# Reading a minibinder interface on a TetR family regulator

Our target is a TetR family transcriptional regulator C-terminal domain-containing protein from Phenylobacterium sp. The binding site is mostly helical surface, mixing leucines with acidic and small polar residues, and takes in neighboring loops.

Target sequence: QYFPTKDDLIRALIQADLAEELDLVRLVNEADTLAEGLERTIRLSTTGPENLSSLSLRLEILAEAARNPRIAAEVCEADAQMTAAVADMIARRQQAGEVSADIKPGPAAELILSLFDGMIGRLAFADSDPEALARAATHLILAGLGVTRHPVD

The starting binder has three helices and 64 residues: DEEFKRELQRLAIELLRAWNEGDPDKVAKLLEELKKAVKYYEDNGDPDDSSLIRILKKFAEKMA

Co-folded model of the target and the binder:
Amino acid sequence: QYFPTKDDLIRALIQADLAEELDLVRLVNEADTLAEGLERTIRLSTTGPENLSSLSLRLEILAEAARNPRIAAEVCEADAQMTAAVADMIARRQQAGEVSADIKPGPAAELILSLFDGMIGRLAFADSDPEALARAATHLILAGLGVTRHPVD
Amino acid sequence: DEEFKRELQRLAIELLRAWNEGDPDKVAKLLEELKKAVKYYEDNGDPDDSSLIRILKKFAEKMA
């Protein structure tokens, strides 16, 4: 019924998406402050002309996952890797004193990623302002992580 | 560079849709177009610049 290479292409696309997401986490880890890193990477991931093409591709992957258990498993594994990377990012900043000690990095990472999944959906279909949404997401995440001070304007 | 990335994404989407339609001639045509697009980018772009391009190159080589 299905051609043998479709699963291979979809797996390759899942890996490409994960690699780009992990690159964004690396950029946050390299930034001087969490606030600066998040502001830049959230803007990069939610604005600009290339973002719409990436969102369309992600939606195609999810549609395939809904009907293909092997692809669903690949999506779950990629999500687990991204969740772990975000949780590690939060934990490092917590140990450095930037993030509140009360924050549980794992659940915080899941909610942050859930926020971006929802933003992708809204940007694809709603009449949303991408720049305003990116700024609001940055503020919500920093407040939720208990970031008490960021020195950038 | 951004133009090449958008073209590769478009081809990937069209290819997935052709597979779901069950049209093997269209799938074969789009696979060749994808291989040509990856080759063109290798010759004219920065091969280390995008994870999408790097991974689609490996996919295209696997299909060769």

Nothing here has been made or tested; every structure and binding effect is computed. Each mutant is compared with the parent sequence, meaning the best design up to that point.

## p.Gln9Gly and p.Phe59Tyr

Do p.Gln9Gly and p.Phe59Tyr improve recognition of the target? No, predicted recognition is about the same, and the parent stays.

In the parent, Gln9 on helix 1 hydrogen-bonds to target Ser54, and Phe59 on helix 3 rests against target Asp8 and Leu9. The mutant cannot be placed reliably, so we should not conclude that either side chain is dispensable.

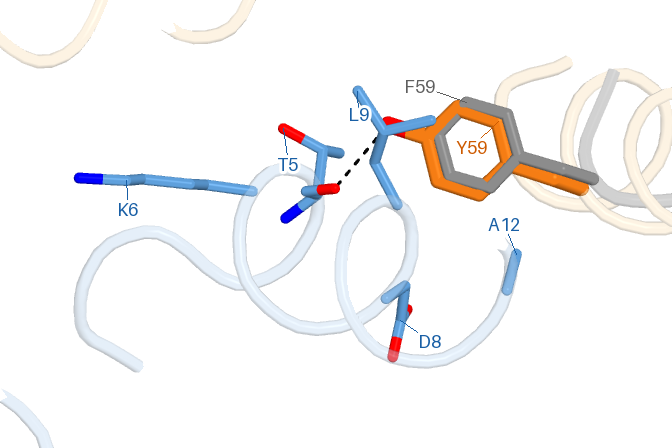
Here p.Phe59Tyr appears near target Asp8, Leu9 and Ala12, with the old side chain gray, the new one orange and target residues blue. Dashes in these pictures mark polar contacts in a single prediction; the discussion ignores those that don't recur across predictions.

## p.Leu15Pro and p.Lys62Glu

If we make p.Leu15Pro and p.Lys62Glu, do we lose affinity? Yes, predicted affinity falls, and we keep the parent.

Binder Leu15 lies against target Leu9, while Lys62 on helix 3 only grazes target Asp8. Proline could disrupt helix 1, and glutamate could repel the aspartate, but the mutant's position is too uncertain to tell.

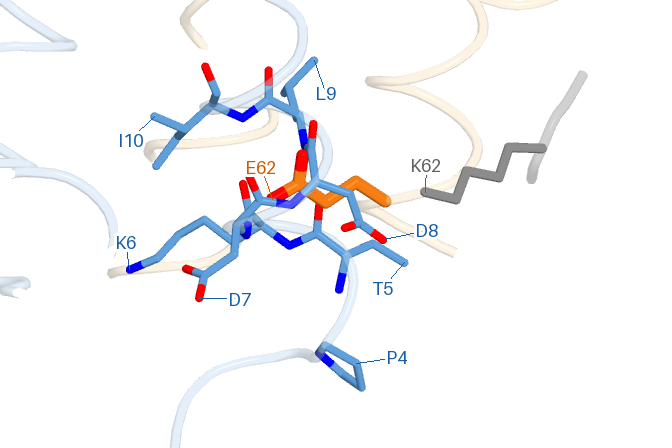
With the mutant overlaid on the parent's pose, p.Lys62Glu is shown near target Asp7 and Asp8.

## p.Trp19Phe and p.Met63Phe

Would we regret ordering p.Trp19Phe with p.Met63Phe? No, binding is predicted to improve, and this mutant becomes the parent.

On helix 1, Phe19 keeps tryptophan's contacts with target Thr5, Lys6 and Leu9, and trades Phe3 for Pro4. At the end of helix 3, methionine touched target Thr5, whereas Phe63 meets Tyr2, Phe3, Pro4 and Asp8. Binder Leu31 now reaches that proline too. Flat nonpolar rings probably suit this ring-rich loop, though we cannot divide the credit.

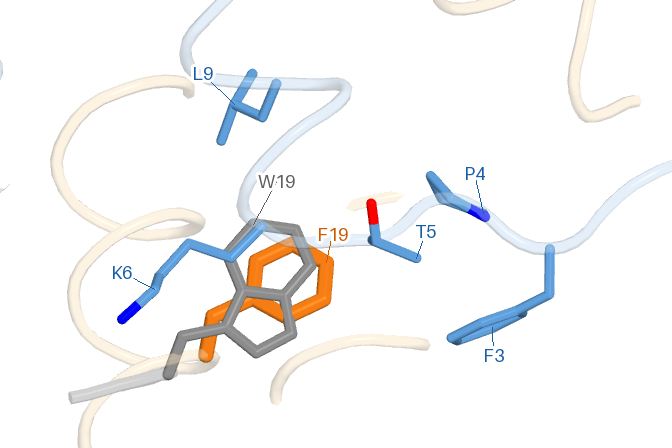
The replacement p.Trp19Phe is shown with target Phe3, Pro4, Thr5, Lys6 and Leu9.

## p.Leu52Tyr and p.Ile55Gln

In brief, what should p.Leu52Tyr and p.Ile55Gln do to binding? They are expected to enhance it greatly, and both pass into the new parent.

Both sit on helix 3. Tyr52 keeps leucine's contact with target Ala16 and extends to Asp17. Gln55 stays against target Gln15 and Ala16 but gives up Ala12. Somewhat more polar side chains may suit this partly polar surface. Yet binder Lys5 loses a salt bridge to target Glu50, and the contacts hardly explain so large a gain.

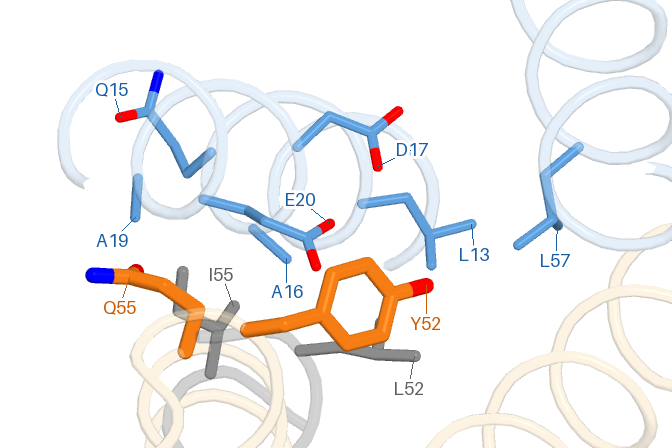
Both p.Leu52Tyr and p.Ile55Gln are shown with target Gln15, Ala16, Asp17 and Glu20.

## p.Glu2Gln and p.Phe19Glu

Where does a mutant with p.Glu2Gln and p.Phe19Glu stand against the parent? Far below it in predicted binding, so we set it aside.

At the start of helix 1, Gln2 removes a negative charge near target Glu50 but loses contact with Pro49. Glu19 hydrogen-bonds to target Thr5 and the backbone of Lys6, yet abandons Pro4 and Leu9. Binder Leu31 and Phe59 also leave that proline. The new bonds probably cannot repay the lost nonpolar packing.

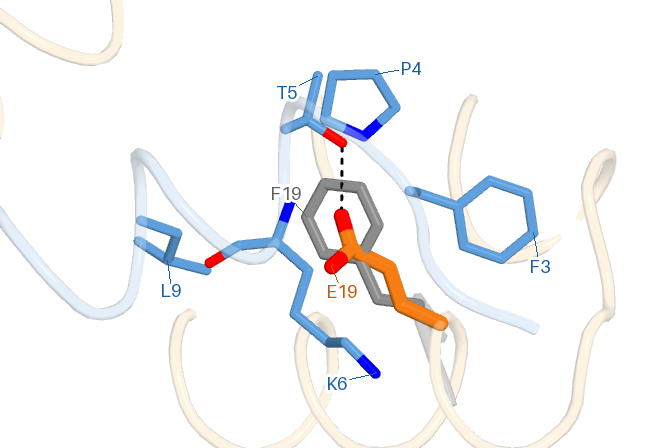
The replacement p.Phe19Glu is shown with target Pro4, Thr5, Lys6 and Leu9.

## p.Glu2Gly and p.Pro24Asp

True or false: p.Glu2Gly with p.Pro24Asp costs us binding. False; the prediction is a gain, and we adopt this mutant as the parent.

Gly2 only brushes target Pro49 and Glu50, but the clash of like charges is gone. On helix 2, Asp24 skims target Phe3, where proline had no lasting contact. Binder Lys5 regains its salt bridge to target Glu50, and Gln9 adds a hydrogen bond to target Ser53. Relieved repulsion may contribute, although removing the same charge did not rescue the previous mutant.

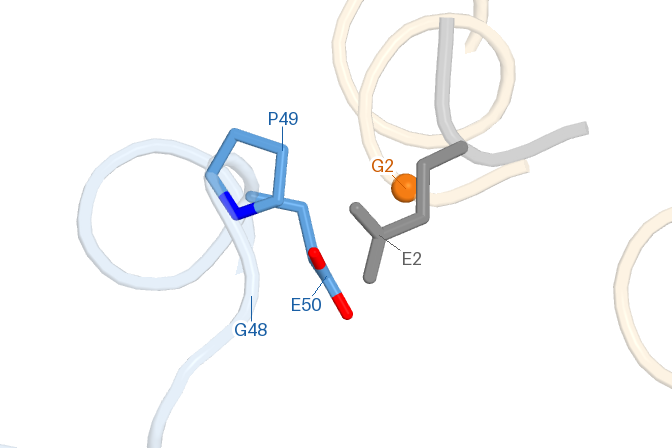
The replacement p.Glu2Gly is shown with target Gly48, Pro49 and Glu50.

## p.Gln9Asp and p.Leu31Val

Do p.Gln9Asp and p.Leu31Val sharpen recognition? No, modelled recognition worsens, and the parent stays.

Binder Gln9 hydrogen-bonds to target Ser53 and Ser54 while lying against Leu57. Aspartate keeps only the leucine contact, perhaps because it is shorter, and the salt bridge from binder Lys5 to target Glu50 disappears. On helix 2, Val31 still touches target Pro4 as leucine did, so position 9 is the likelier cause.

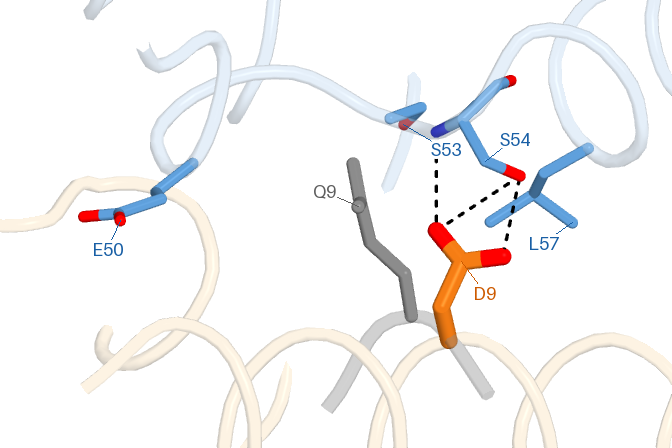
The replacement p.Gln9Asp is shown with target Glu50, Ser53, Ser54 and Leu57.

## p.Arg6Lys and p.Leu31His

Do we give up affinity with p.Arg6Lys and p.Leu31His? Yes, computed affinity drops, and neither is kept.

Arg6 on helix 1 lies across target Pro49 and Glu50, whereas lysine reaches only Glu50. His31 has little of leucine's contact with target Pro4. Each replacement thus uncovers a proline, suggesting that shape matters even when charge is conserved.

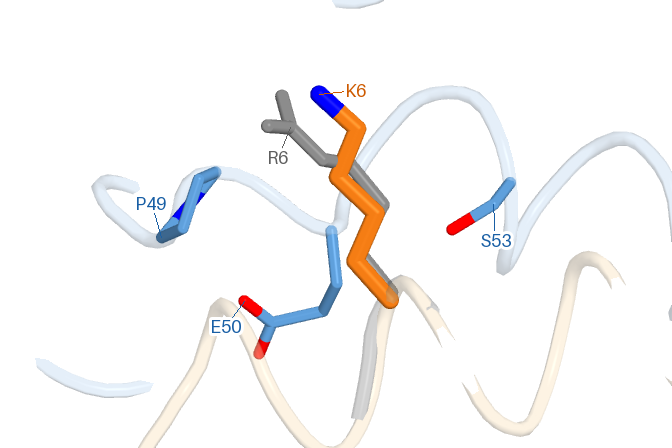
The replacement p.Arg6Lys is shown with target Pro49, Glu50 and Ser53.

## p.Phe19Ile and p.Phe63Ile

Would ordering p.Phe19Ile with p.Phe63Ile be cause for regret? Probably; predicted binding gets worse, so the parent stands.

Of the phenylalanines' contacts, Ile19 retains only target Lys6, and Ile63 only target Pro4. A new salt bridge from binder Lys62 to target Asp8 does not make up the difference. Isoleucine is hydrophobic too, but apparently lacks a ring's reach.

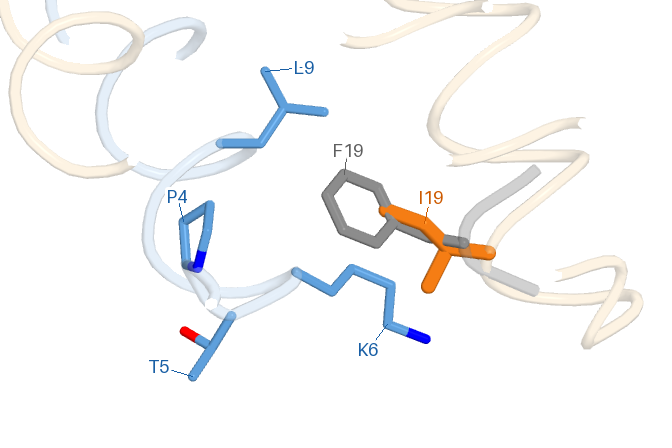
The replacement p.Phe19Ile is shown with target Pro4, Thr5, Lys6 and Leu9.

## p.Ala28Arg and p.Lys57Tyr

What effect should we report for p.Ala28Arg and p.Lys57Tyr? Essentially none is expected on binding, and we stay with the parent.

On helix 2, Arg28 leans on target Phe3, which alanine scarcely reached. Position 57 on helix 3 has no persistent target contact with either side chain. An extra contact need not bring a benefit.

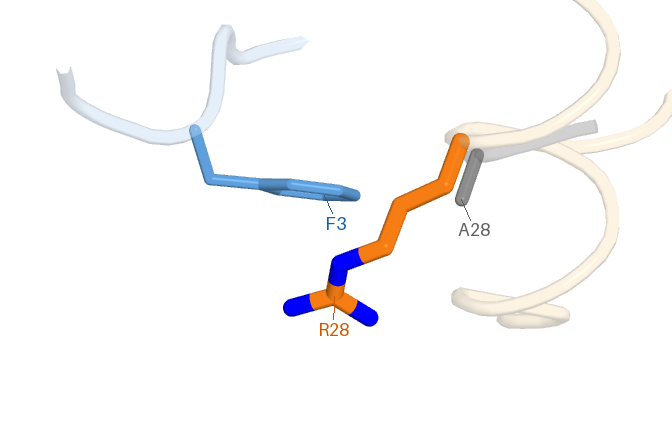
The replacement p.Ala28Arg is shown with target Phe3.

## p.Phe19Tyr and p.Tyr52His

How does a mutant with p.Phe19Tyr and p.Tyr52His compare with the parent? Its predicted binding is far weaker, and we discard it.

Tyr19 still meets target Thr5, Lys6 and Leu9, but exchanges packing on Pro4 for a hydrogen bond to its backbone. His52 keeps target Ala16 and hydrogen-bonds to Asp17, but no longer reaches Glu20 as the parent's tyrosine does. Binder Lys5 and Gln9 also lose their bonds to target Glu50 and Ser53, respectively. Burying polar groups costs them their water, which these new bonds may not repay.

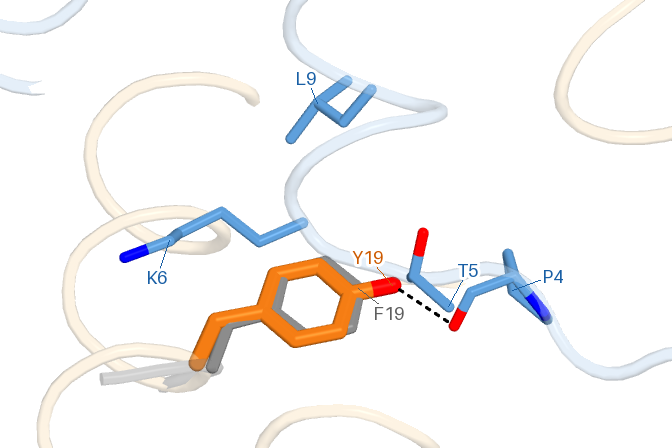
The replacement p.Phe19Tyr is shown with target Pro4, Thr5, Lys6 and Leu9.

## p.Ala12Ser and p.Tyr52Arg

True or false: p.Ala12Ser with p.Tyr52Arg sacrifices some binding. True, according to the prediction, so the parent remains.

On helix 1, Ser12 keeps alanine's contacts with target Leu13 and Leu57, but brings a hydroxyl to a greasy spot. Arg52 replaces tyrosine's packing on target Asp17 and Glu20 with salt bridges. Those look attractive, but may be worth less than the ring, or be outweighed by the serine.

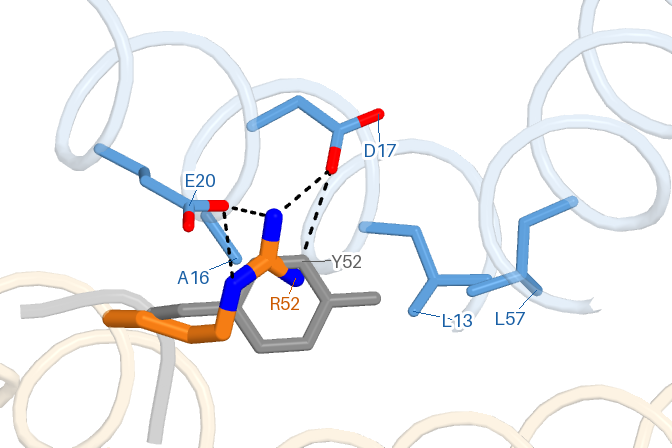
The replacement p.Tyr52Arg is shown with target Ala16, Asp17 and Glu20.

## p.Arg6Lys and p.Gln9Met

Is the target better recognized with p.Arg6Lys and p.Gln9Met? No, predicted recognition is much poorer, and we retain the parent.

Binder Lys6 now merely brushes target Pro49 and Ser53, losing arginine's hold on Glu50. Met9 lies against target Ser53, Ser54 and Leu57 as glutamine did, but without the hydrogen bonds. Filling the space seems insufficient, although the lysine may share the blame.

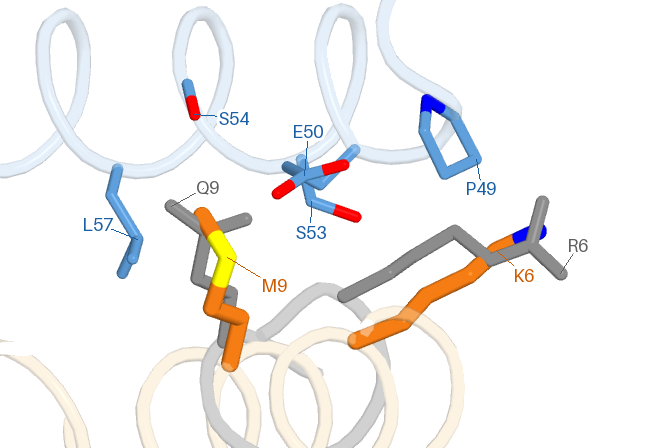
Both p.Arg6Lys and p.Gln9Met are shown with target Pro49, Glu50, Ser53, Ser54 and Leu57.

## p.Ala12Val and p.Phe63Tyr

Does affinity suffer if we make p.Ala12Val and p.Phe63Tyr? Yes, it is predicted to fall, and neither goes forward.

Val12 adds target Leu9 to alanine's contacts, while Tyr63 gains a hydrogen bond to target Asp8 and loses Tyr2. Farther away, binder Lys5 loses its bridge to target Glu50, and Gln9 its bond to target Ser53. The added bulk may shift the binder slightly.

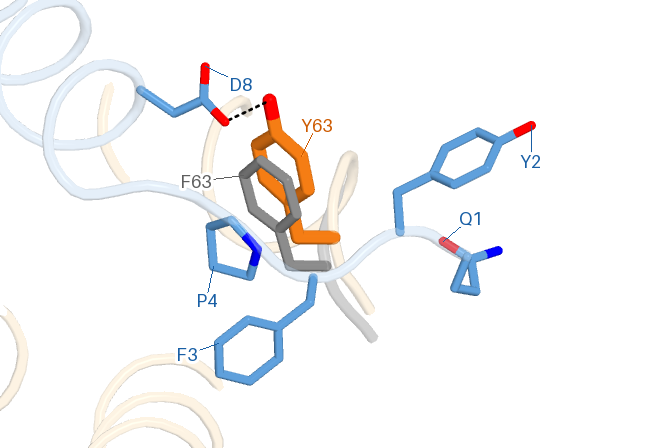
The replacement p.Phe63Tyr is shown with target Tyr2, Phe3, Pro4 and Asp8.

## p.Gln9Ile and p.Phe19Gln

Would we be sorry to have ordered p.Gln9Ile with p.Phe19Gln? Probably; modelled binding weakens, and the parent stays.

Ile9 touches target Ser53 and Leu57 but cannot hydrogen-bond through its side chain. Gln19 keeps only target Lys6 of the ring's partners. We have put a nonpolar group by the serines and a polar one where the ring sat, and either mismatch could explain the loss.

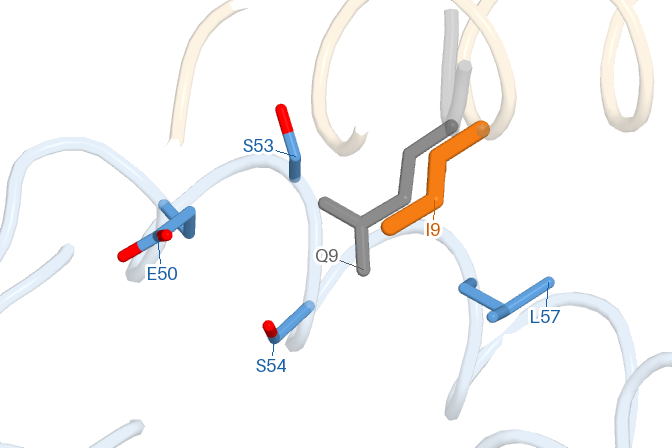
The replacement p.Gln9Ile is shown with target Ser53, Ser54 and Leu57.

## p.Gln9Leu and p.Leu16Val

Briefly, what do we expect from p.Gln9Leu and p.Leu16Val? We expect binding to diminish greatly, so both are dropped.

Leu9 loses glutamine's hydrogen bonds and touches only target Ser53. On helix 1, the shorter Val16 keeps target Leu9 and Ile10 but misses Lys6 and Glu60. Binder Arg6 also leaves target Pro49 and Glu50. Helix 1 seems to loosen along much of its length.

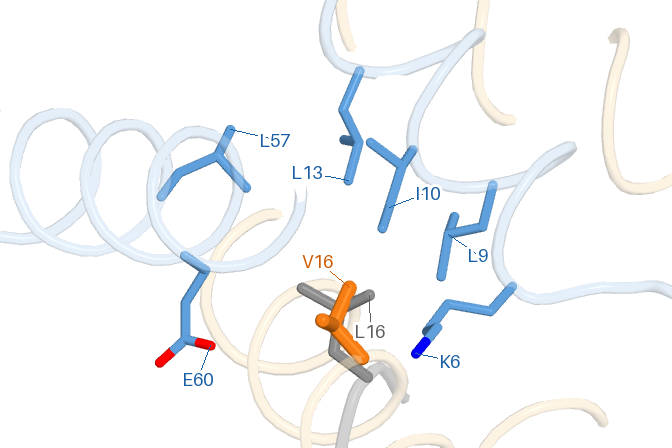
The replacement p.Leu16Val is shown with target Lys6, Leu9, Ile10 and Glu60.

## p.Glu3Leu and p.Val27Ala

Where should we place a mutant with p.Glu3Leu and p.Val27Ala? Below the parent in predicted binding, so we leave it behind.

Early in helix 1, Leu3 loses glutamate's contact with target Pro49, and binder Arg6 leaves that proline too. On helix 2, Ala27 scarcely reaches target Phe3, which valine covered, though binder Phe19 now touches it. Thinner packing at both loops plausibly explains the decline.

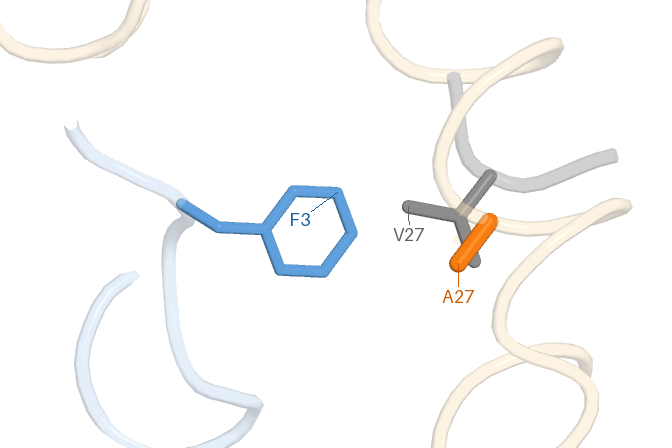
The replacement p.Val27Ala is shown with target Phe3.

## What the target wants

The best design carries p.Glu2Gly, p.Trp19Phe, p.Pro24Asp, p.Leu52Tyr, p.Ile55Gln and p.Met63Phe. It is predicted to bind far better than the starting binder, with a confidently modelled interface.

Its sequence is: DGEFKRELQRLAIELLRAFNEGDDDKVAKLLEELKKAVKYYEDNGDPDDSSYIRQLKKFAEKFA

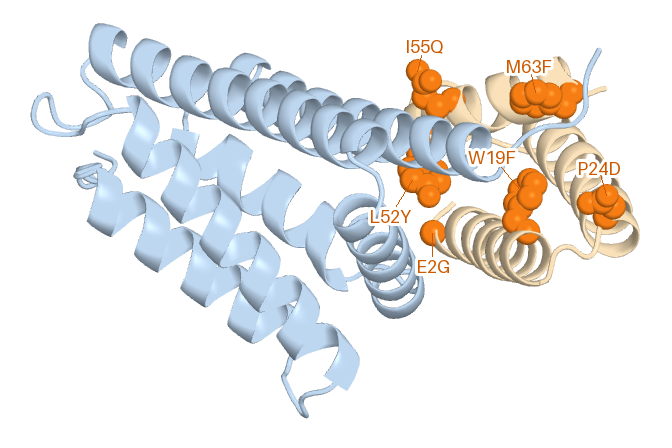
The whole final complex shows the target in pale blue and the binder in pale orange, with side chains that differ from the start as orange spheres.

Because replacements came in pairs, advice on any single position is an inference. Around the target's Tyr2 to Leu9 stretch, the predictions favor nonpolar cover: phenylalanine at binder positions 19 and 63, supported by Leu15, Leu16, Val27, Leu31 and Phe59. Against target Leu13 and Leu57, they favor a small alanine at position 12.

On the more polar surfaces, they favor binder Gln9 bonding to target Ser53 and Ser54, with Tyr52 and Gln55 over target Gln15 to Glu20. Binder Lys5 bridges target Glu20 and Glu50, while Glu3 and Arg6 cover target Pro49, preferably without an acid at position 2.

The predictions disfavor proline within helix 1, nonpolar or acidic substitutes for binder Gln9, and shortening the side chains that pack on the target. Above all, they discourage trading the rings at positions 19, 52 and 63 for an extra hydrogen bond or salt bridge.